# Side-chain replacements in a minibinder against a cyclic nucleotide-binding protein

The target was a cyclic nucleotide-binding domain-containing protein from Syntrophobacteraceae.

Target sequence: MIHSEELRQSPFLADFTESDIAHLAQIALPTRWRPGEAIFSARSPAKYLYILKSGSILLCFPNGRSFVVREPGQLLGWSSLVSPFHYTATGLCLTESTLFQFPNSELYKLFQMDAGLGQRVMQKIAAIMQERKPYRTREIRA

Starting binder: KKKKLTLKEFMELMEKLYKEHEKGNLEEIYKIVKKEFGDNDEFEKIFKKFEKDFDDDDNELGFYEFQFELFLLYLSQ

Here is the predicted structure of the unmutated complex.
Amino acid sequence: MIHSEELRQSPFLADFTESDIAHLAQIALPTRWRPGEAIFSARSPAKYLYILKSGSILLCFPNGRSFVVREPGQLLGWSSLVSPFHYTATGLCLTESTLFQFPNSELYKLFQMDAGLGQRVMQKIAAIMQERKPYRTREIRA
Amino acid sequence: KKKKLTLKEFMELMEKLYKEHEKGNLEEIYKIVKKEFGDNDEFEKIFKKFEKDFDDDDNELGFYEFQFELFLLYLSQ
Repeated sequence: MIHSEELRQSPFLADFTESDIAHLAQIALPTRWRPGEAIFSARSPAKYLYILKSGSILLCFPNGRSFVVREPGQLLGWSSLVSPFHYTATGLCLTESTLFQFPNSELYKLFQMDAGLGQRVMQKIAAIMQERKPYRTREIRA
Repeated sequence: KKKKLTLKEFMELMEKLYKEHEKGNLEEIYKIVKKEFGDNDEFEKIFKKFEKDFDDDDNELGFYEFQFELFLLYLSQ
């Protein structure tokens, strides 16, 4: 668990209620990673969702596409919430990075307790997917 | 009369959809999701969006987007 203040500082969570933040903070695990470490690998089992606290993460896709996530509060590993629960990319730390780790089993318990929290999380994921649509980026990248 | 799925049942439904997606069984996916979500006004729109992307050889993300849209429908009920 972490203090709610650490999550509250994330702009990604600005529309979440104080209760949402407190519940997320209770299940969040702080993690620290060195440059060059893989937080997760493409096609491996996805048990964790992450929120970036600090650092820079390169997301590498099997099709050769990549991009950098460096904004504090950004979500990584949303594939942990849906079938087949396999990461779609490899997340490599470019710099020393700290992330909040959320076990998907604990997130589901929260969603069962509070559907509104679940809706807000899913809406944020949908927005991220739309803004960084890898399918459109793949078409344009050539 | 029709009972809303529990979250566990919803997750089991998503796993079944994944298995049909691996087989390329778009018609079976439609039957499964229409049974559970066919009464929702947004369902046909969500399914048509997924259908447009179904045969794209690069588009694993289309299926993930579909699952998150179904998740939103599930949670909104």

All structures and outcomes here were computed rather than measured, so real binding may differ.

## Candidate 1

M11->W/Y18->L/F68->W presumably made the binder inferior to the parent sequence in predicted binding. The complex could no longer be placed reliably. Binder F68, on helix 4, had nestled among target W78, L81, V82, M122, I125 and M129, while on helix 1, M11 met target F85 and Y108, and Y18 met S83 and P84. Tryptophan may have crowded that hydrophobic patch, but any of the replacements could have been responsible.

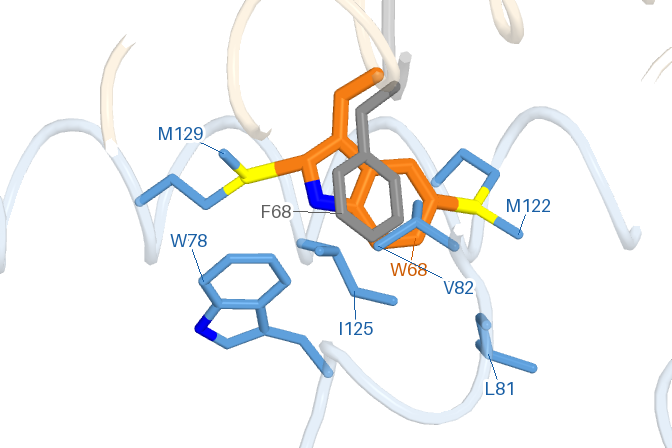
F68->W beside target W78, L81, V82, M122, I125 and M129, with the old side chain gray, the new one orange and target residues blue. Throughout, dashed lines are the polar contacts of just the one model drawn; the text counts only contacts that most of the models share.

## Candidate 2

Here L75->F raised predicted binding. Near the end of helix 4, leucine had lain against target G118 and Q119. Phenylalanine gave up a backbone hydrogen bond to Q119 but also reached F111, A115 and M122, probably filling the shallow nonpolar space over the glycine more completely. This became the parent sequence.

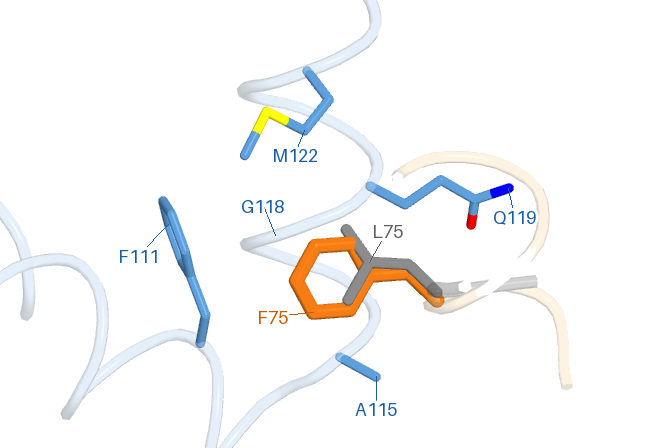
L75->F with target F111, A115, G118, Q119 and M122.

## Candidate 3

M11->K, compared with the parent sequence, was predicted to reduce affinity. Lysine kept target F85 but lost Y108, and the binder shifted, drawing its Y64 off target P84 and T88. A charged tip probably suited this aromatic surface less well than methionine, which stayed.

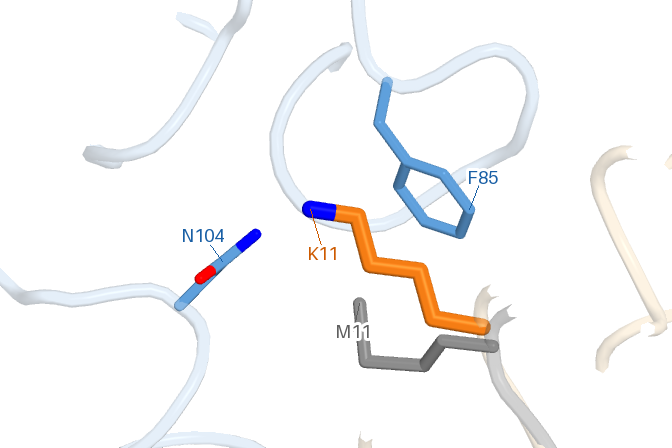
M11->K near target F85 and N104, with the old binder overlaid on the new pose.

## Candidate 4

Grafting D53->V onto the parent sequence left its modelled grip essentially unchanged. The helix 3 aspartate had only grazed target K133, so there was apparently little to lose, and valine found no lasting partner. D53 was kept.

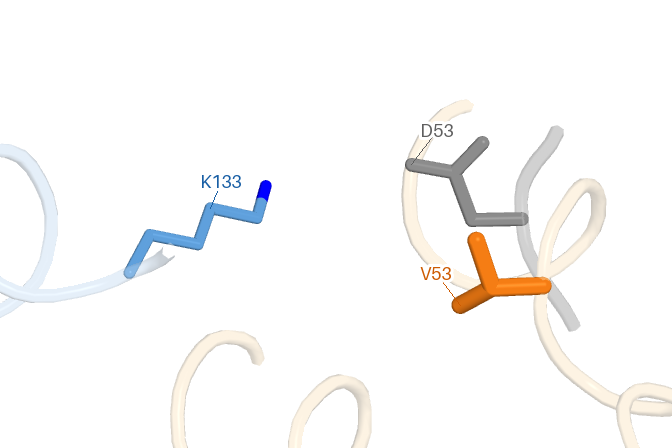
D53->V near target K133.

## Candidate 5

D56->W/Y64->S/E65->L yielded a predicted binder inferior to the parent sequence. Loop position 56 stayed clear of the target. On helix 4, serine lost the tyrosine's contacts with target W78, P84 and T88, and leucine could not reproduce the E65 salt bridge to target K133. The binder shifted, and either loss might explain why the set failed.

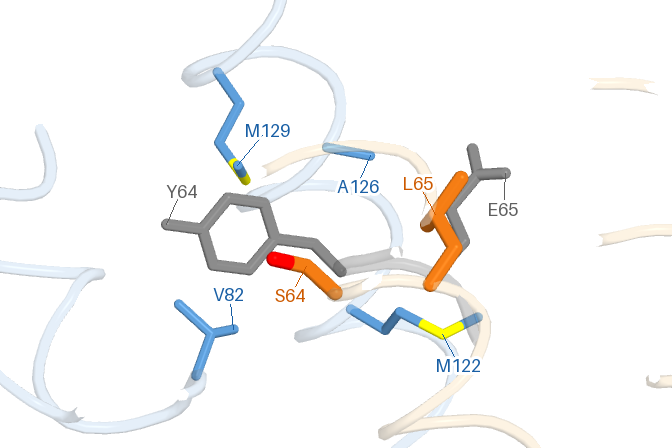
Y64->S/E65->L near target V82, M122, A126 and M129, with the old binder overlaid on the new pose.

## Candidate 6

In the model, E15->D/Y64->Q raised binding. The shorter acid on helix 1 lost its hydrogen bond to target S83. Glutamine 64 still lay against target V82 and now hydrogen-bonded to W78 and S79. Satisfying those polar groups was a plausible source of the gain, though the replacements were not separated. Both entered the parent sequence.

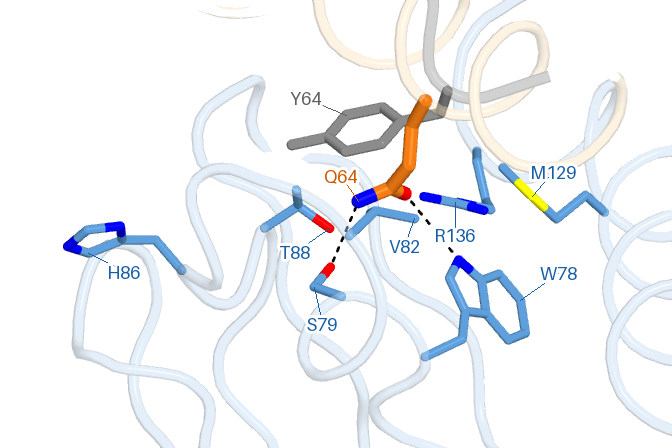
Y64->Q with target W78, S79, V82 and neighboring residues.

## Candidate 7

F63->A was predicted to reduce affinity sharply relative to the parent sequence. Neither residue made lasting contact with the target, yet the binder moved, its E65 lost the bridge to target K133, and its K49 came close to that like charge. F63 stayed; it may have braced helix 4 within the binder's own fold.

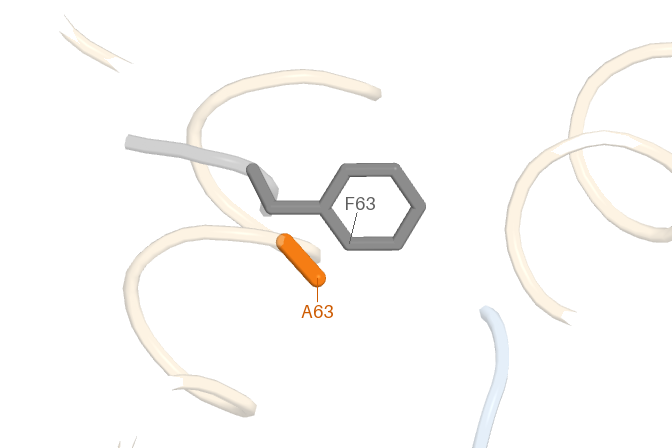
F63->A, with no target residue near enough to show.

## Candidate 8

Introducing L61->F greatly loosened the predicted grip. Leucine, early in helix 4, had rested on target R136, whereas the ring only brushed K133. Binder Y18, E65 and F68 also lost target S83, M129 and L81, respectively. In this sequence context the ring apparently found no good seat, and it was not adopted.

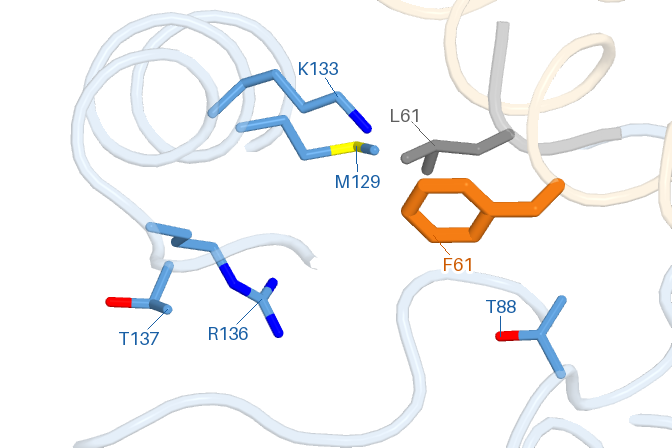
L61->F near target T88, M129, K133, R136 and T137.

## Candidate 9

Y18->L/K49->Q/F68->K made the binder far inferior to the parent sequence in predicted affinity, with no dependable binding mode. K49, on helix 3, had scarcely reached target Q130. Putting a charge into the hydrophobic site of F68 seemed the likelier problem, although removing the Y18 ring from target P84 could have contributed.

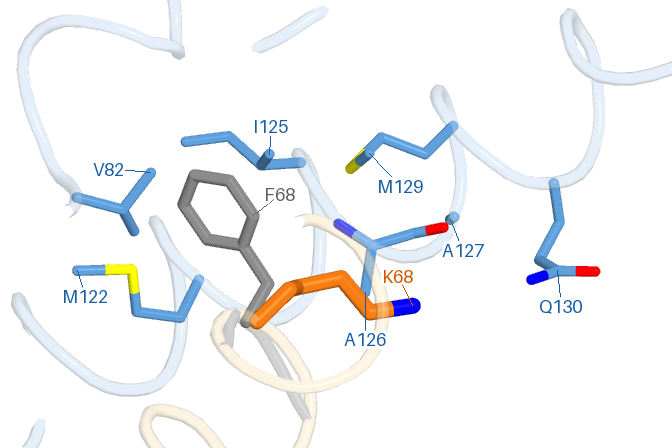
F68->K near target V82, M122, I125 and M129, with the variant overlaid on the earlier pose.

## Candidate 10

Here D15->E/Q67->A/L72->R lowered computed binding severely and left the binder's placement uncertain. Position 15 merely regained its original residue. On helix 4, alanine removed the amide with which Q67 bonded to the target S83 backbone, and arginine put a long, charged chain where leucine had met target Q119 and Q123. Their shares of the damage were unresolved.

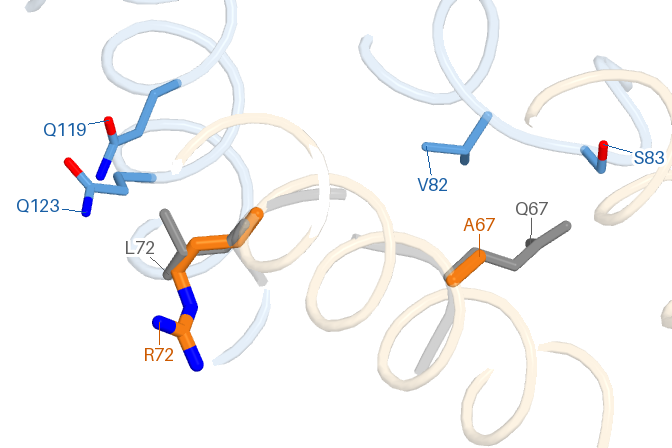
Q67->A/L72->R with target V82, S83, Q119 and Q123.

## Candidate 11

D58->Y/Q64->W was predicted to cut affinity far below that of the parent sequence. Loop residue 58 lost target T137. Tryptophan 64 contacted target W78, V82, M129 and the S83 backbone, but in a different binding mode, without the glutamine's hydrogen bonds to W78 and S79. Its bulk may have forced the rearrangement.

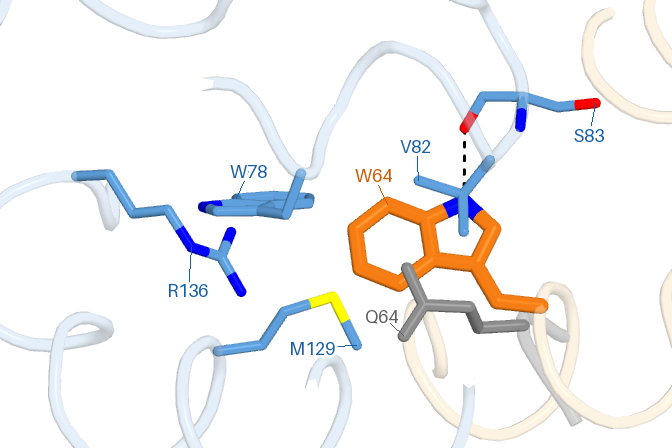
Q64->W near target W78, V82, S83 and M129, with the old binder overlaid on the new pose.

## Candidate 12

Grafting L7->W/K49->R onto the parent sequence greatly weakened its modelled grip. Arginine 49 found no stable partner. At the start of helix 1, tryptophan kept target Y108 and F111 but traded Q112 for G118 and M122. The binder shifted and its F68 lost target L81, suggesting that the larger residue disturbed neighboring packing.

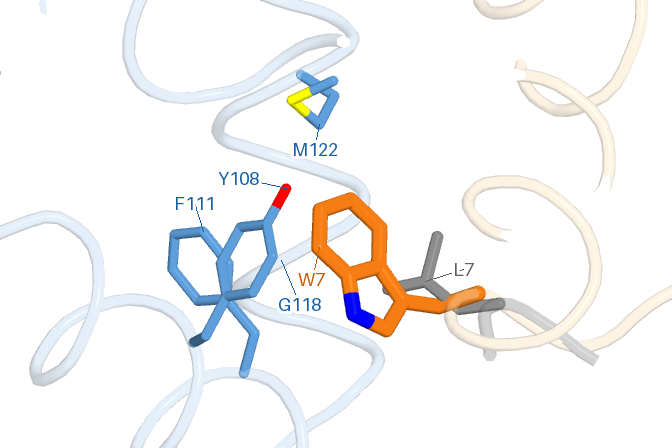
L7->W near target Y108, F111, G118 and M122, with the old binder overlaid on the new pose.

## Candidate 13

Y18->D produced a predicted binder far inferior to the parent sequence. Tyrosine had covered target S83 and P84, while aspartate hardly reached S83, and binder E65 also lost target M129 and K133. Aromatic rings stack well on proline, which a short carboxylate presumably could not mimic. Y18 stayed.

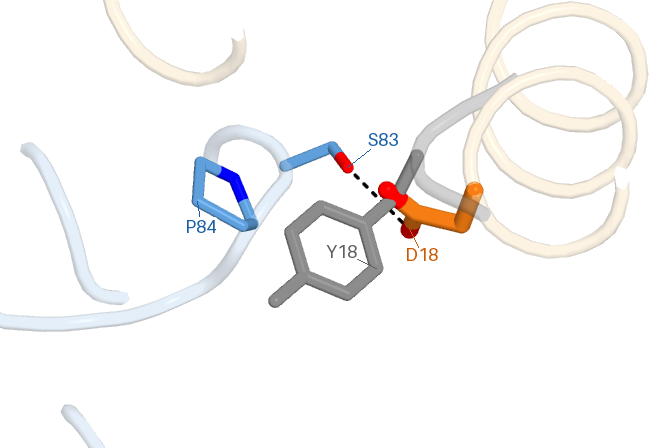
Y18->D with target S83 and P84.

## Candidate 14

Here E60->K/F71->P/L72->D lowered predicted binding steeply, and no trustworthy complex emerged. E60 had been peripheral, near target R43, but F71 had lain against target V82, Y108 and M122. Proline removed that ring and probably distorted helix 4, while the adjacent aspartate added charge beside a nonpolar surface.

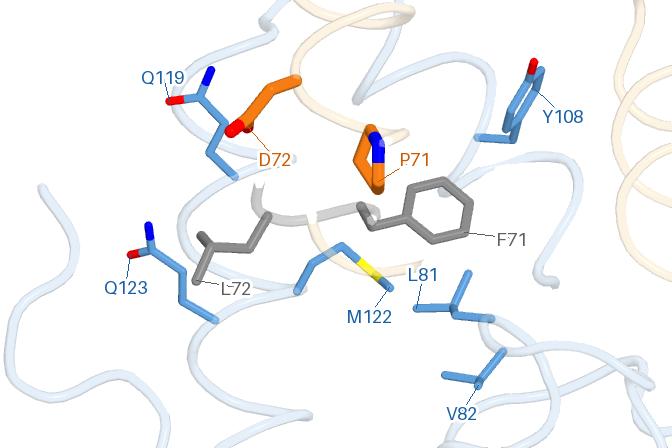
F71->P/L72->D with target V82, Y108, Q119, M122 and Q123.

## Candidate 15

M14->Q, compared with the parent sequence, was predicted to enhance affinity. Both side chains only skimmed target S83 from helix 1, and binder F71 lost target Y108, so the contacts did not explain the gain. Q14 was carried forward.

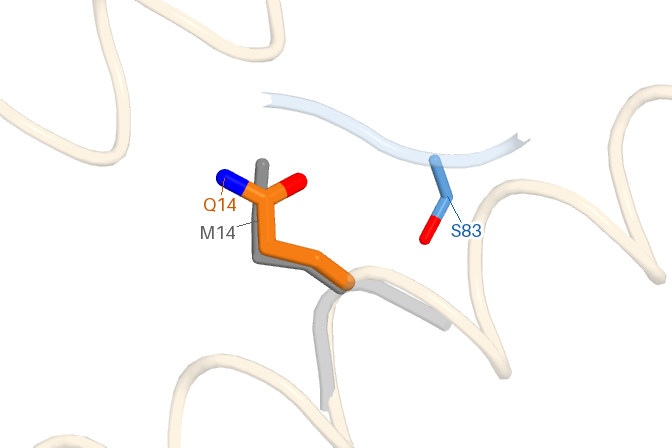
M14->Q beside target S83.

## Candidate 16

Adding Y18->W/L72->I/F75->R to the parent sequence loosened its predicted grip. Tryptophan preserved the contacts with target S83 and P84, and isoleucine those with M122 and Q123. Arginine 75 hydrogen-bonded to the target F111 backbone but lost G118 and M122. That sacrifice of nonpolar packing was the most evident cost, though it was not tested alone.

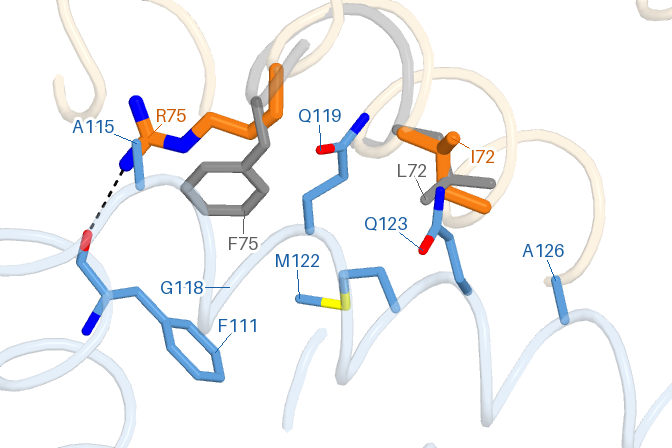
L72->I/F75->R with target F111, A115, G118, Q119, M122 and Q123.

## Candidate 17

For predicted binding, L7->Y/F71->M left the binder far inferior to the parent sequence. Tyrosine lay against target S105 and Y108, abandoning F111 and Q112, and methionine exchanged target V82 for Y108. Farther away, binder D53 lost a salt bridge to target K133. As in candidate 12, a ring at position 7 may have fitted poorly, but both came with a second replacement.

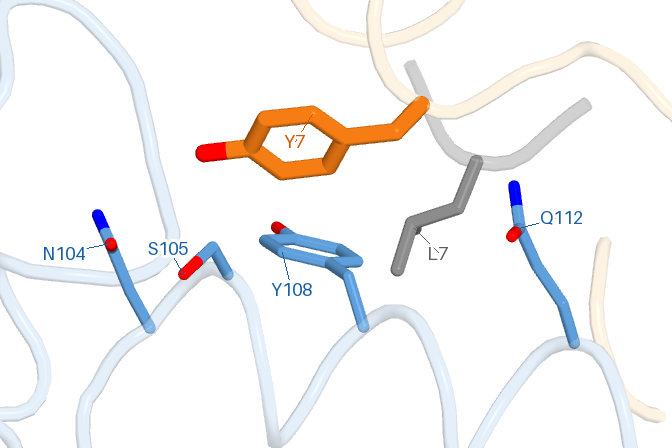
L7->Y near target N104, S105, Y108 and Q112, with the old binder overlaid on the new pose.

## Candidate 18

Here K2->F/L61->F/L72->G raised predicted binding. Residue 2, in the terminal loop, stayed off the target, and glycine largely withdrew from target M122 and Q123. F61 now lay along target M129, K133 and R136, while binder Q14 hydrogen-bonded to the target L81 backbone and binder F10 met target Y108. Since L61->F alone had failed in candidate 8, its fit seemed to depend on context, perhaps on Q14 or the room freed at position 72. All three replacements were kept.

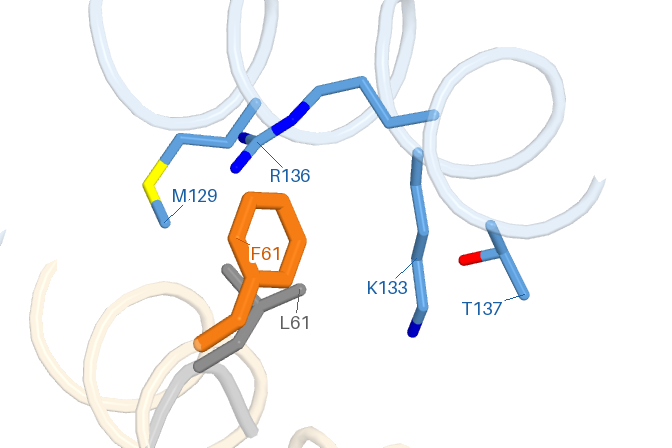
L61->F with target M129, K133, R136 and T137.

## What this target wants from a binder

Candidate 18 was the best design, with a confidently modelled interface and predicted binding far above that of the starting binder. It carried K2->F/M14->Q/E15->D/L61->F/Y64->Q/L72->G/L75->F.

Final binder: KFKKLTLKEFMELQDKLYKEHEKGNLEEIYKIVKKEFGDNDEFEKIFKKFEKDFDDDDNEFGFQEFQFELFGLYFSQ

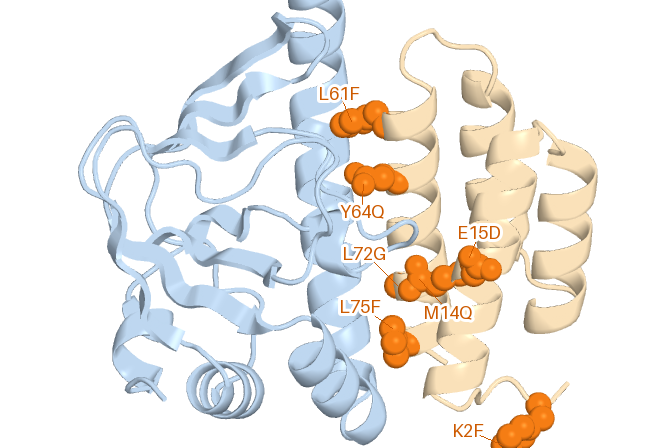
The final complex, with the target pale blue, the binder pale orange and side chains differing from the start as orange spheres.

The predictions favored an aromatic face on helix 4: F68 among target W78, L81, V82, I125 and M129, F71 against V82 and M122, and F75 over G118. On helix 1, they favored nonpolar L7 and M11 against target Y108, and the Y18 ring on P84. F61 suited the stretch from target M129 to R136 only in the final context.

Around this core, the favored side chains were polar. Binder Q14, Q64 and Q67 offered amides to the target segment from S79 to S83, and binder E65 and D53 paired with target K133, although D53 had been dispensable earlier.

The predictions argued against charge at binder positions 11 and 18, and against stripping F63 despite its lack of target contact. Less certainly, since these came only in combinations, they disfavored charge at 68, 72 or 75, proline within helix 4, tryptophan at 64 or 68, and rings at 7.